The target is the sulfurtransferase complex subunit TusB from Saccharospirillum.

Target sequence: MAFLTLTQPPTPRQLALFHVWLTSEDRLLLREDARVMIWQPNPTEAQGYIRESDAQALGGERHPDWALINDADWVEMTQQQHPVVTW

Starting nanobody, numbered sequentially along the chain: QVQLQESGGGLVQAGGSLRLSCAASGSTSGIIDMGWYRQAPGKQRELVAVIIGGKAVYADSVKGRFTISRDNAKNTVYLQMDSLRPEDTAVYYCNAELRGSGGDEYWGQGTQVTVSS

Co-folded model of the target and the binder:
Amino acid sequence: MAFLTLTQPPTPRQLALFHVWLTSEDRLLLREDARVMIWQPNPTEAQGYIRESDAQALGGERHPDWALINDADWVEMTQQQHPVVTW
Amino acid sequence: QVQLQESGGGLVQAGGSLRLSCAASGSTSGIIDMGWYRQAPGKQRELVAVIIGGKAVYADSVKGRFTISRDNAKNTVYLQMDSLRPEDTAVYYCNAELRGSGGDEYWGQGTQVTVSS
């Protein structure tokens, strides 16, 4: 069960890799420049997340595919999941 | 800059095995993924295998026959190719992608694999 943090919107080639690398058991967290993705459907099979503070800072609207997490959730997820990757 | 050097290609009979290696040198600390692609004559380059964070993914056509691994201490990725078939004949390219840029990727020059029947 992989935990992927995405820091920039994926290129089409990267998205193709995600389609084969991520499954519905994996998690995808949007950070940094990737947060712009919250207004569009999740393009991957993974469970999509954004930090609660990031969603609020962006105006509170988000596509329903992206669930909120807090810092405690984030710590727990990264401790229990492998691999943990920041992209 | 990252430089990629493939080795291990050659001619092998069907059913045989080869092990490809790709050594990365230069500014390698930012490499997030490494993988192998291949291109047969007249075809588009296609993904063979990629390894990200120790999790490997394979093209359907090679699952169960090929194994990708990475030695982080040597910045080297390997492709063990078993039960080779003539349709595996192609130029195999090593690829590495750097974190953060979204488009900064590097390719080796390729190594020829030819599988005779």

All the structures and binding effects described here are computational predictions, not measurements.

## Round 1: I52M

With I52M, in the nanobody's CDR2 loop, predicted binding is weaker. Ile52 packs against the target's Trp21, Val85 and Trp87, whereas the methionine variant cannot be placed with confidence. Both side chains are hydrophobic, so isoleucine's compact, branched shape may matter. The starting design remains the incumbent, the best design so far.

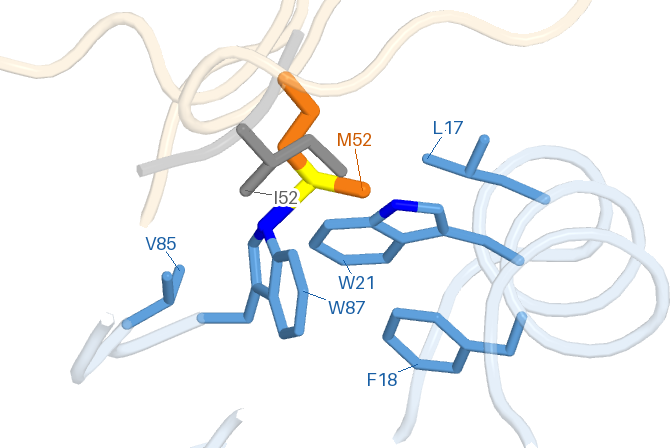
I52M among target residues including Trp21, Val85 and Trp87, with the old side chain in gray, the new one in orange and the target's residues in blue. These views use one predicted model apiece and draw its polar contacts as dashes; the text follows the consensus of the predictions, so the two can differ.

## Round 2: K55S

The calculation disfavors K55S, also in CDR2. Lys55 forms a salt bridge with the target's Asp26, lies against Trp21 and Pro83, and makes backbone hydrogen bonds with Trp21. The variant has no reliable pose, but serine is short and uncharged, so it probably gives up the salt bridge and much of the packing.

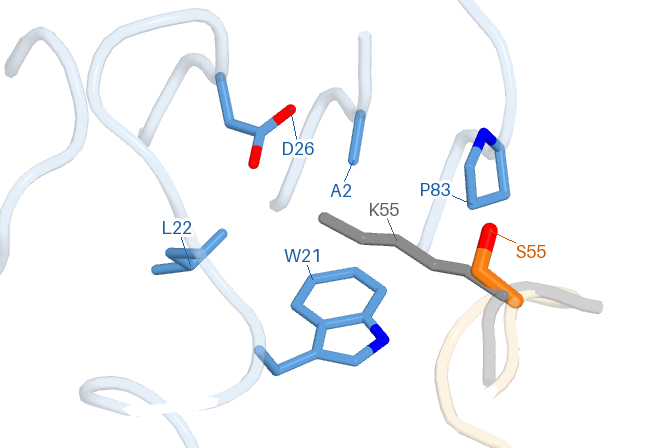
K55S laid onto the earlier design's pose, near the target's Trp21, Asp26 and Pro83.

## Round 3: S101V

S101V, in CDR3, is expected to reduce affinity. Ser101 only grazes the target's Gln8, yet with valine there the binding mode becomes uncertain. So faint a contact does not explain the loss.

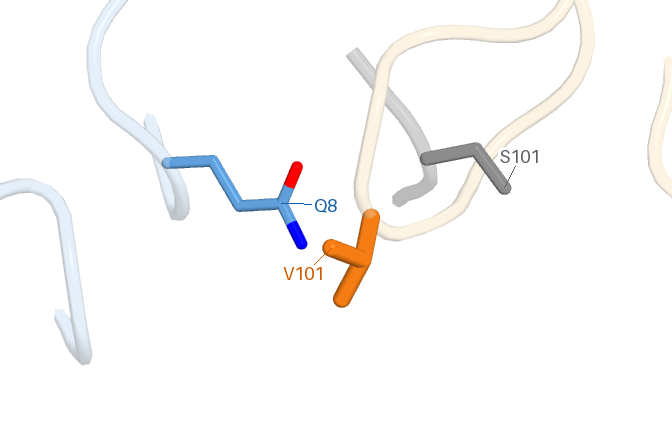
S101V overlaid on the earlier pose beside the target's Gln8.

## Round 4: E105Y

The modelled interface deteriorates with E105Y. Glu105, in CDR3, rests against Arg13 on a target helix and forms a salt bridge with it. No convincing pose emerges for the tyrosine variant, plausibly because a neutral ring cannot replace that charge pairing.

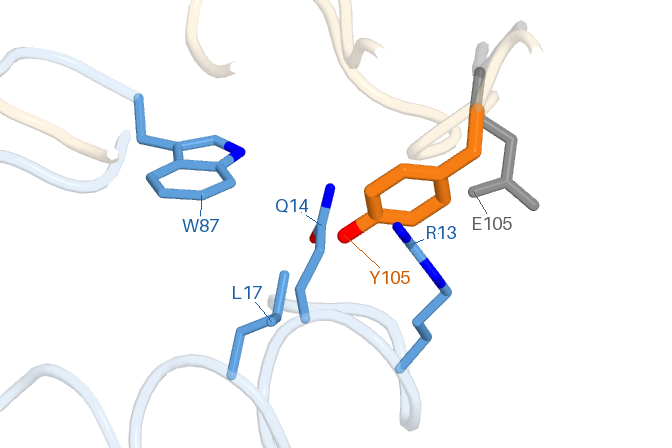
E105Y superimposed on the earlier pose, with the target's Arg13, Gln14, Leu17 and Trp87.

## Round 5: E97M

E97M, another CDR3 change, weakens predicted binding. Glu97 also forms a salt bridge with the target's Arg13, and both touches and hydrogen-bonds to Gln14. Methionine is poorly suited to those polar interactions, and with the variant's placement in doubt, there is no sign that it gains anything in return.

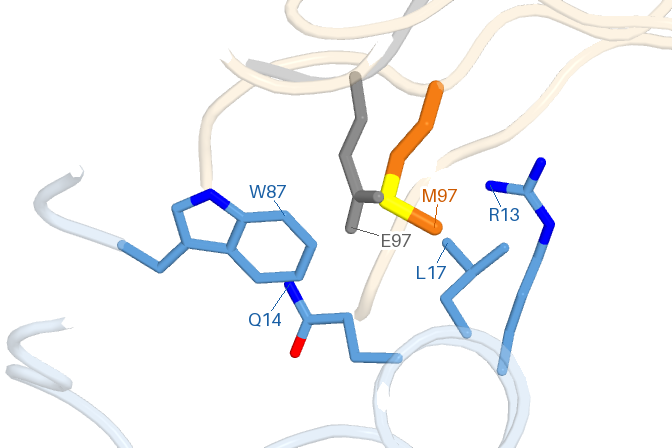
E97M with the target's Arg13, Gln14, Leu17 and Trp87.

## Round 6: E97I

Predicted binding is about the same with E97I. Glutamate's contacts with the target's Arg13 and Gln14 give way to isoleucine packing against Trp87. This suggests that the charge at position 97 is dispensable when a hydrophobic contact compensates. The incumbent keeps Glu97.

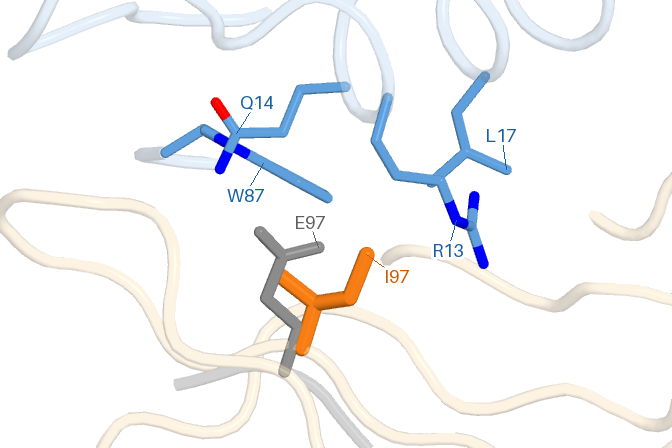
E97I alongside the target's Arg13, Gln14, Leu17 and Trp87.

## Round 7: E97D

E97D is disfavored by the calculation, and the variant settles into no clear pose. Aspartate keeps the negative charge but is one carbon shorter. It may fall short of glutamate's partners on the target, Arg13 and Gln14, while offering none of isoleucine's hydrophobic packing.

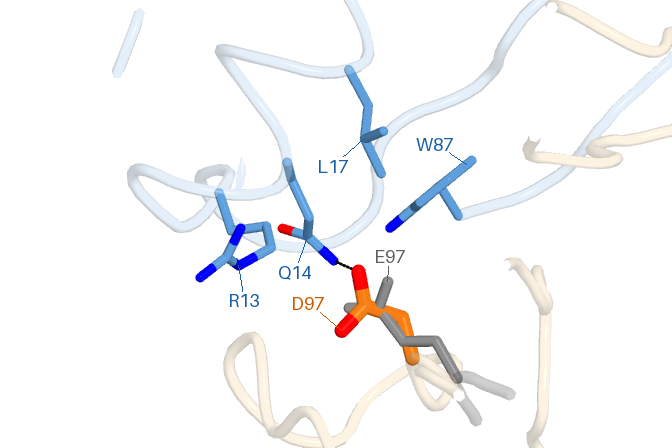
E97D near the target's Arg13, Gln14, Leu17 and Trp87.

## Round 8: I52G

I52G is expected to reduce affinity. Glycine removes the side chain that meets the target's Trp21, Val85 and Trp87, and the complex is no longer modelled with confidence. A gap over this hydrophobic patch, perhaps with a looser CDR2 backbone, is a likely cause.

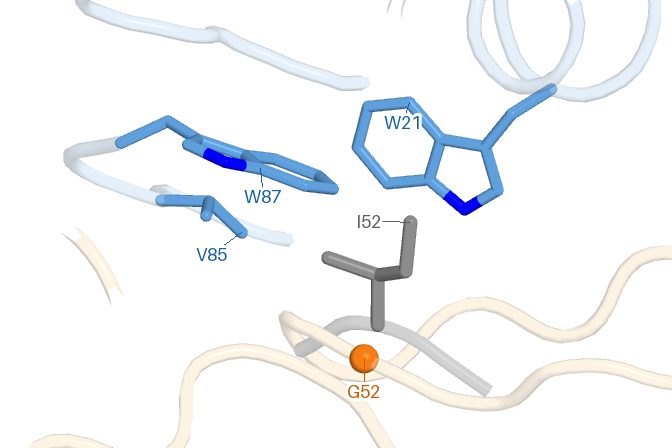
I52G laid onto the earlier pose, facing the target's Trp21, Val85 and Trp87.

## Round 9: I32Y

In CDR1, I32Y makes predicted binding weaker. Ile32 sits against Val85 and Trp87 on the target's C-terminal strand. The tyrosine variant yields no trustworthy pose, and its larger ring may be hard to accommodate there.

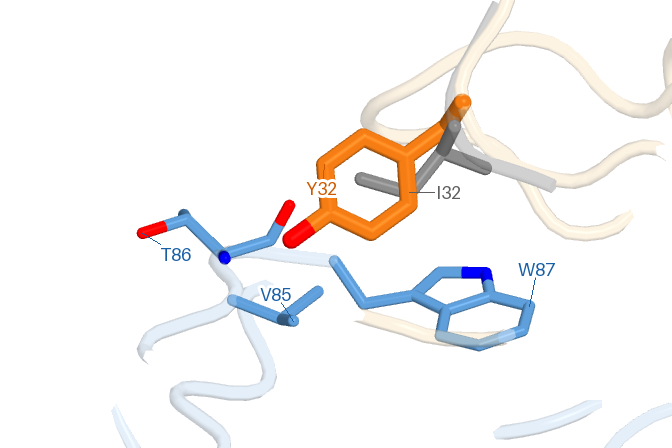
I32Y overlaid on the earlier pose, with the target's Val85, Thr86 and Trp87.

## Round 10: N95F+E105Y

The calculation disfavors the CDR3 pair N95F+E105Y. Both original residues engage the target's Arg13, Asn95 through a hydrogen bond and Glu105 through a salt bridge. Where the aromatic replacements would sit is unclear. Since E105Y is already disfavored alone, this round says little about N95F.

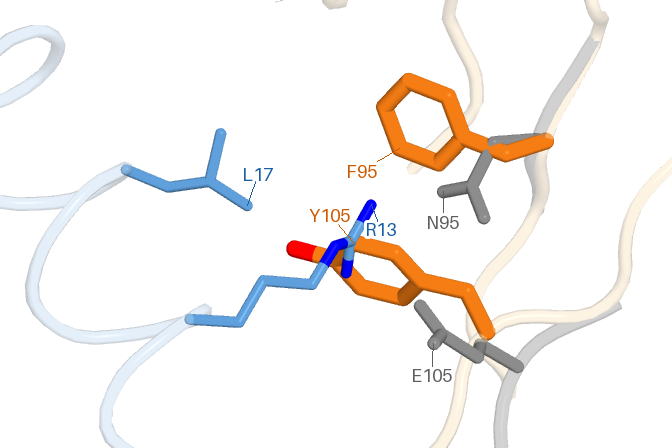
N95F+E105Y superimposed on the earlier pose, near the target's Arg13 and Leu17.

## Round 11: G102Q+E105W

With G102Q+E105W, the modelled interface deteriorates. Gly102, in CDR3, only brushes the target's Thr11 and Gln14, while Glu105 pairs with Arg13. The variant cannot be positioned reliably. Losing the salt bridge would fit the result for E105Y, but the two changes here cannot be separated.

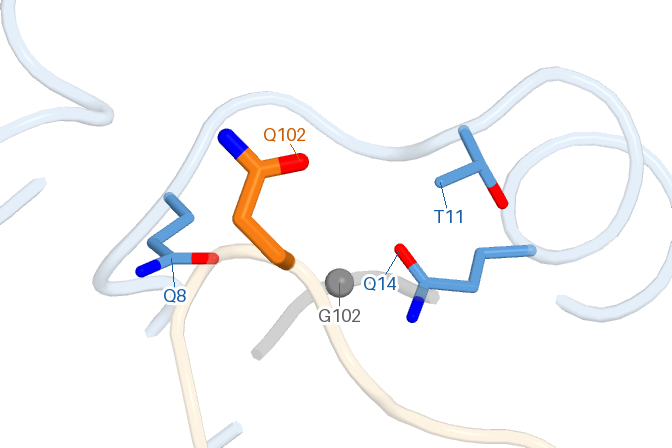
G102Q laid onto the earlier pose, with the target's Gln8, Thr11 and Gln14.

## Round 12: V57W

Predicted binding is weaker with V57W. Val57, in CDR2, lies against Val20 and Trp21 on the target's helix. Tryptophan is far bulkier and may crowd that surface, although there is no dependable pose to confirm it.

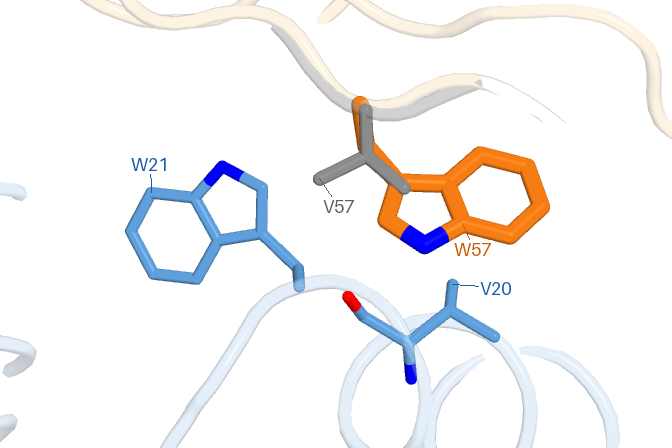
V57W overlaid on the earlier pose beside the target's Val20 and Trp21.

## Round 13: K55R

K55R is expected to enhance affinity, and the variant becomes the incumbent. Arginine keeps lysine's contacts with the target: backbone hydrogen bonds with Trp21, packing against Trp21 and Pro83, and the salt bridge with Asp26. The contacts alone therefore do not explain the gain. Arginine's broad, flat charged group may simply make the same interactions with better geometry.

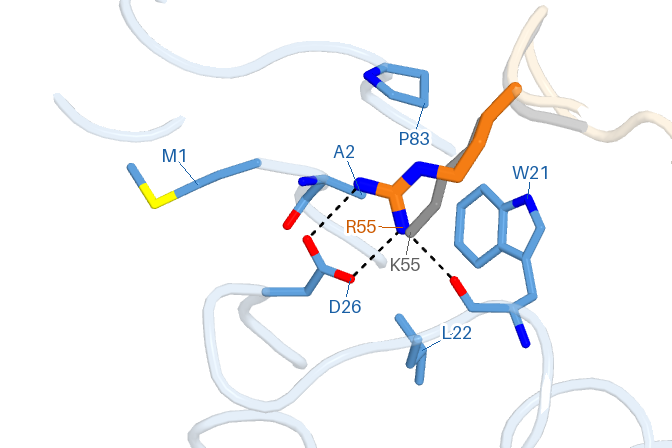
K55R among target residues including Trp21, Asp26 and Pro83.

## Round 14: D33W

D33W, in CDR1, leaves predicted binding essentially unchanged. Asp33 touches the target's Trp87, and tryptophan keeps that contact while reaching Leu17. The nanobody's Glu97 also gains a hydrogen bond to Trp87. The cost of fitting in a large ring may offset these additions, and the change is not kept.

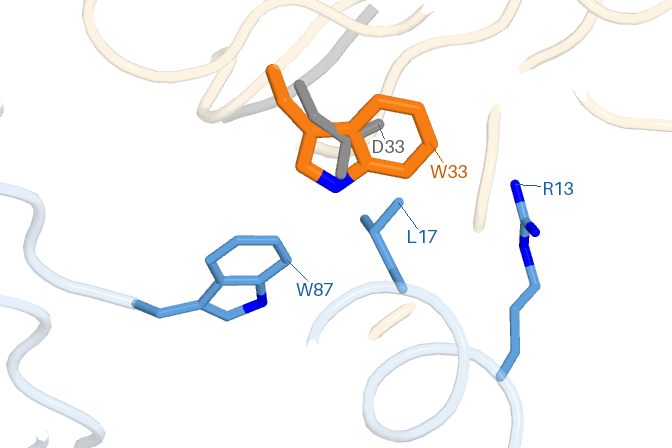
D33W with the target's Arg13, Leu17 and Trp87.

## Round 15: D33A

The modelled interface improves with D33A, which joins K55R in the incumbent. Like aspartate, alanine contacts the target's Trp87. Elsewhere, the nanobody's Ile32 picks up packing against the target's Val85, while Ile52 loses contact with the target's Leu17. A plausible reading is that alanine removes a charge from hydrophobic surroundings without bringing tryptophan's bulk.

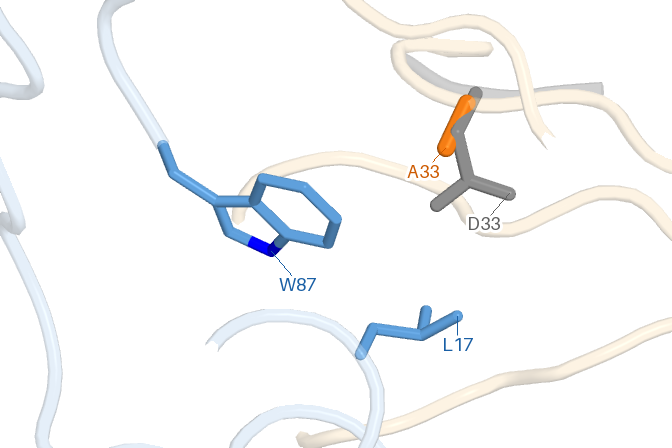
D33A beside the target's Leu17 and Trp87.

## Round 16: E97I+G103Y

E97I+G103Y is favored by the calculation, and both CDR3 changes are carried forward. Going into this round, Glu97 pairs with the target's Arg13 and touches Trp87; isoleucine retains only the Trp87 contact. Gly103 scarcely reaches the target's Thr11 and Gln14, whereas tyrosine lies against Gln8, Gln14 and Trp87 and hydrogen-bonds to the Gln8 backbone. The nanobody's Ile32 loses its contact with Val85.

E97I alone is neutral in round 6, which points toward Tyr103 as the source of the gain. However, the incumbent has changed since then and G103Y is not tested alone, so the credit belongs to the pair.

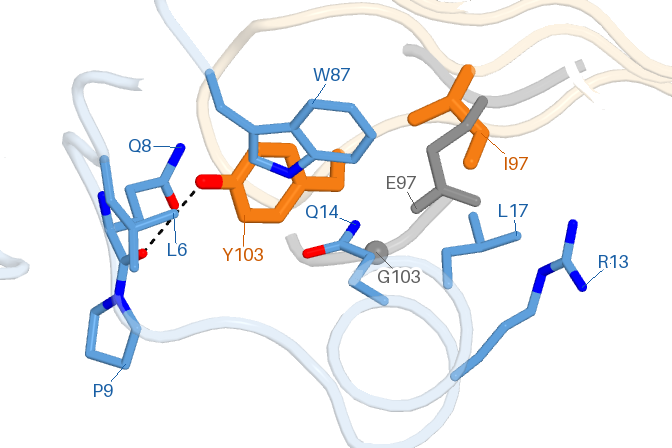
E97I+G103Y among target residues including Gln8, Arg13, Gln14 and Trp87.

## Round 17: V57G

Predicted binding is stronger with V57G, which enters the incumbent. Valine packs against the target's Val20 and Trp21, and glycine hardly meets them. Other nanobody residues step in, with framework Leu47 now contacting Val20 and CDR2's Val50 contacting Trp21. Meanwhile, the target's Arg13 loses its hydrogen bond with Asn95 and its packing with Glu105. Removing the side chain may let the nanobody settle closer to this part of the helix, which would also fit the result for V57W.

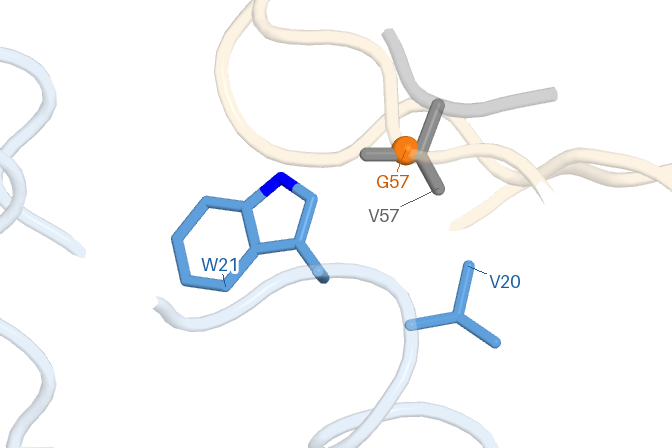
V57G next to the target's Val20 and Trp21.

## Round 18: I52K

I52K is expected to reduce affinity sharply, so the incumbent stands. Ile52 now nestles among the target's Leu17, Trp21, Val85 and Trp87. Lysine keeps all but Leu17 and adds a hydrogen bond to the Thr86 backbone. Other nanobody residues lose their target partners: Ile32 parts from Trp87, Arg55 from Pro83, and Arg99 gives up its own hydrogen bond to the Thr86 backbone. Placing a charge in this hydrophobic patch probably costs much more than the new bond returns.

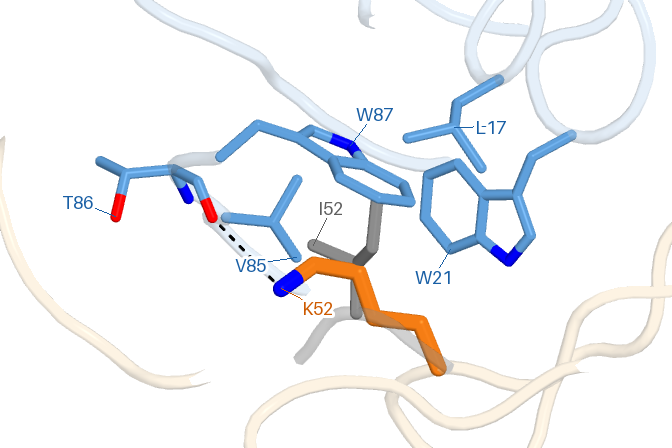
I52K with the target's Leu17, Trp21, Val85, Thr86 and Trp87.

## The final design

The best design overall is the incumbent from round 17, carrying D33A+K55R+V57G+E97I+G103Y. Its predicted binding is far stronger than that of the starting nanobody, and its interface is modelled with confidence.

Final sequence: QVQLQESGGGLVQAGGSLRLSCAASGSTSGIIAMGWYRQAPGKQRELVAVIIGGRAGYADSVKGRFTISRDNAKNTVYLQMDSLRPEDTAVYYCNAILRGSGYDEYWGQGTQVTVSS

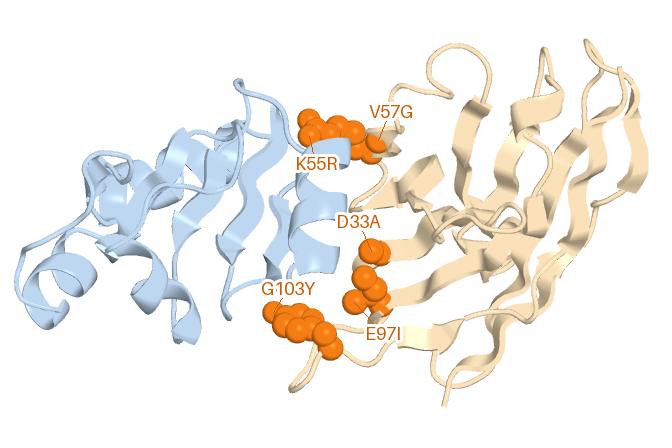
The whole final complex, with the target in pale blue, the nanobody in pale orange and the side chains that differ from the start as orange spheres.

## What TusB wants from a binder

The predictions favor hydrophobic cover for the target's Leu17, Val20, Trp21, Val85 and Trp87. The nanobody's Ile52 is central, spanning helix and strand, while Leu47 and Val50 lie along the helix. Ile32, Ala33, Ile97 and Tyr103 gather around the target's Trp87. In the final model, Tyr103 still touches the target's Gln8 but hydrogen-bonds to the backbone of Trp87, and Arg99 bonds to the backbone of neighboring Thr86.

Around this patch, the calculation favors complementary charges. Arginine is the best residue tried at nanobody position 55, opposite the target's Asp26. Glu105 pairs with the target's Arg13, supported by a hydrogen bond from framework Tyr37.

The changes to avoid, by these predictions, are methionine, glycine or especially lysine at nanobody position 52, serine at 55, aromatic replacements for Glu105, methionine or aspartate at 97, and valine at 101. Large rings are disfavored at 32 and 57 and bring no net gain at 33, though tyrosine at 103 is favored together with Ile97. At positions 33 and 57, the predictions favor the smallest residues tried, alanine and glycine respectively.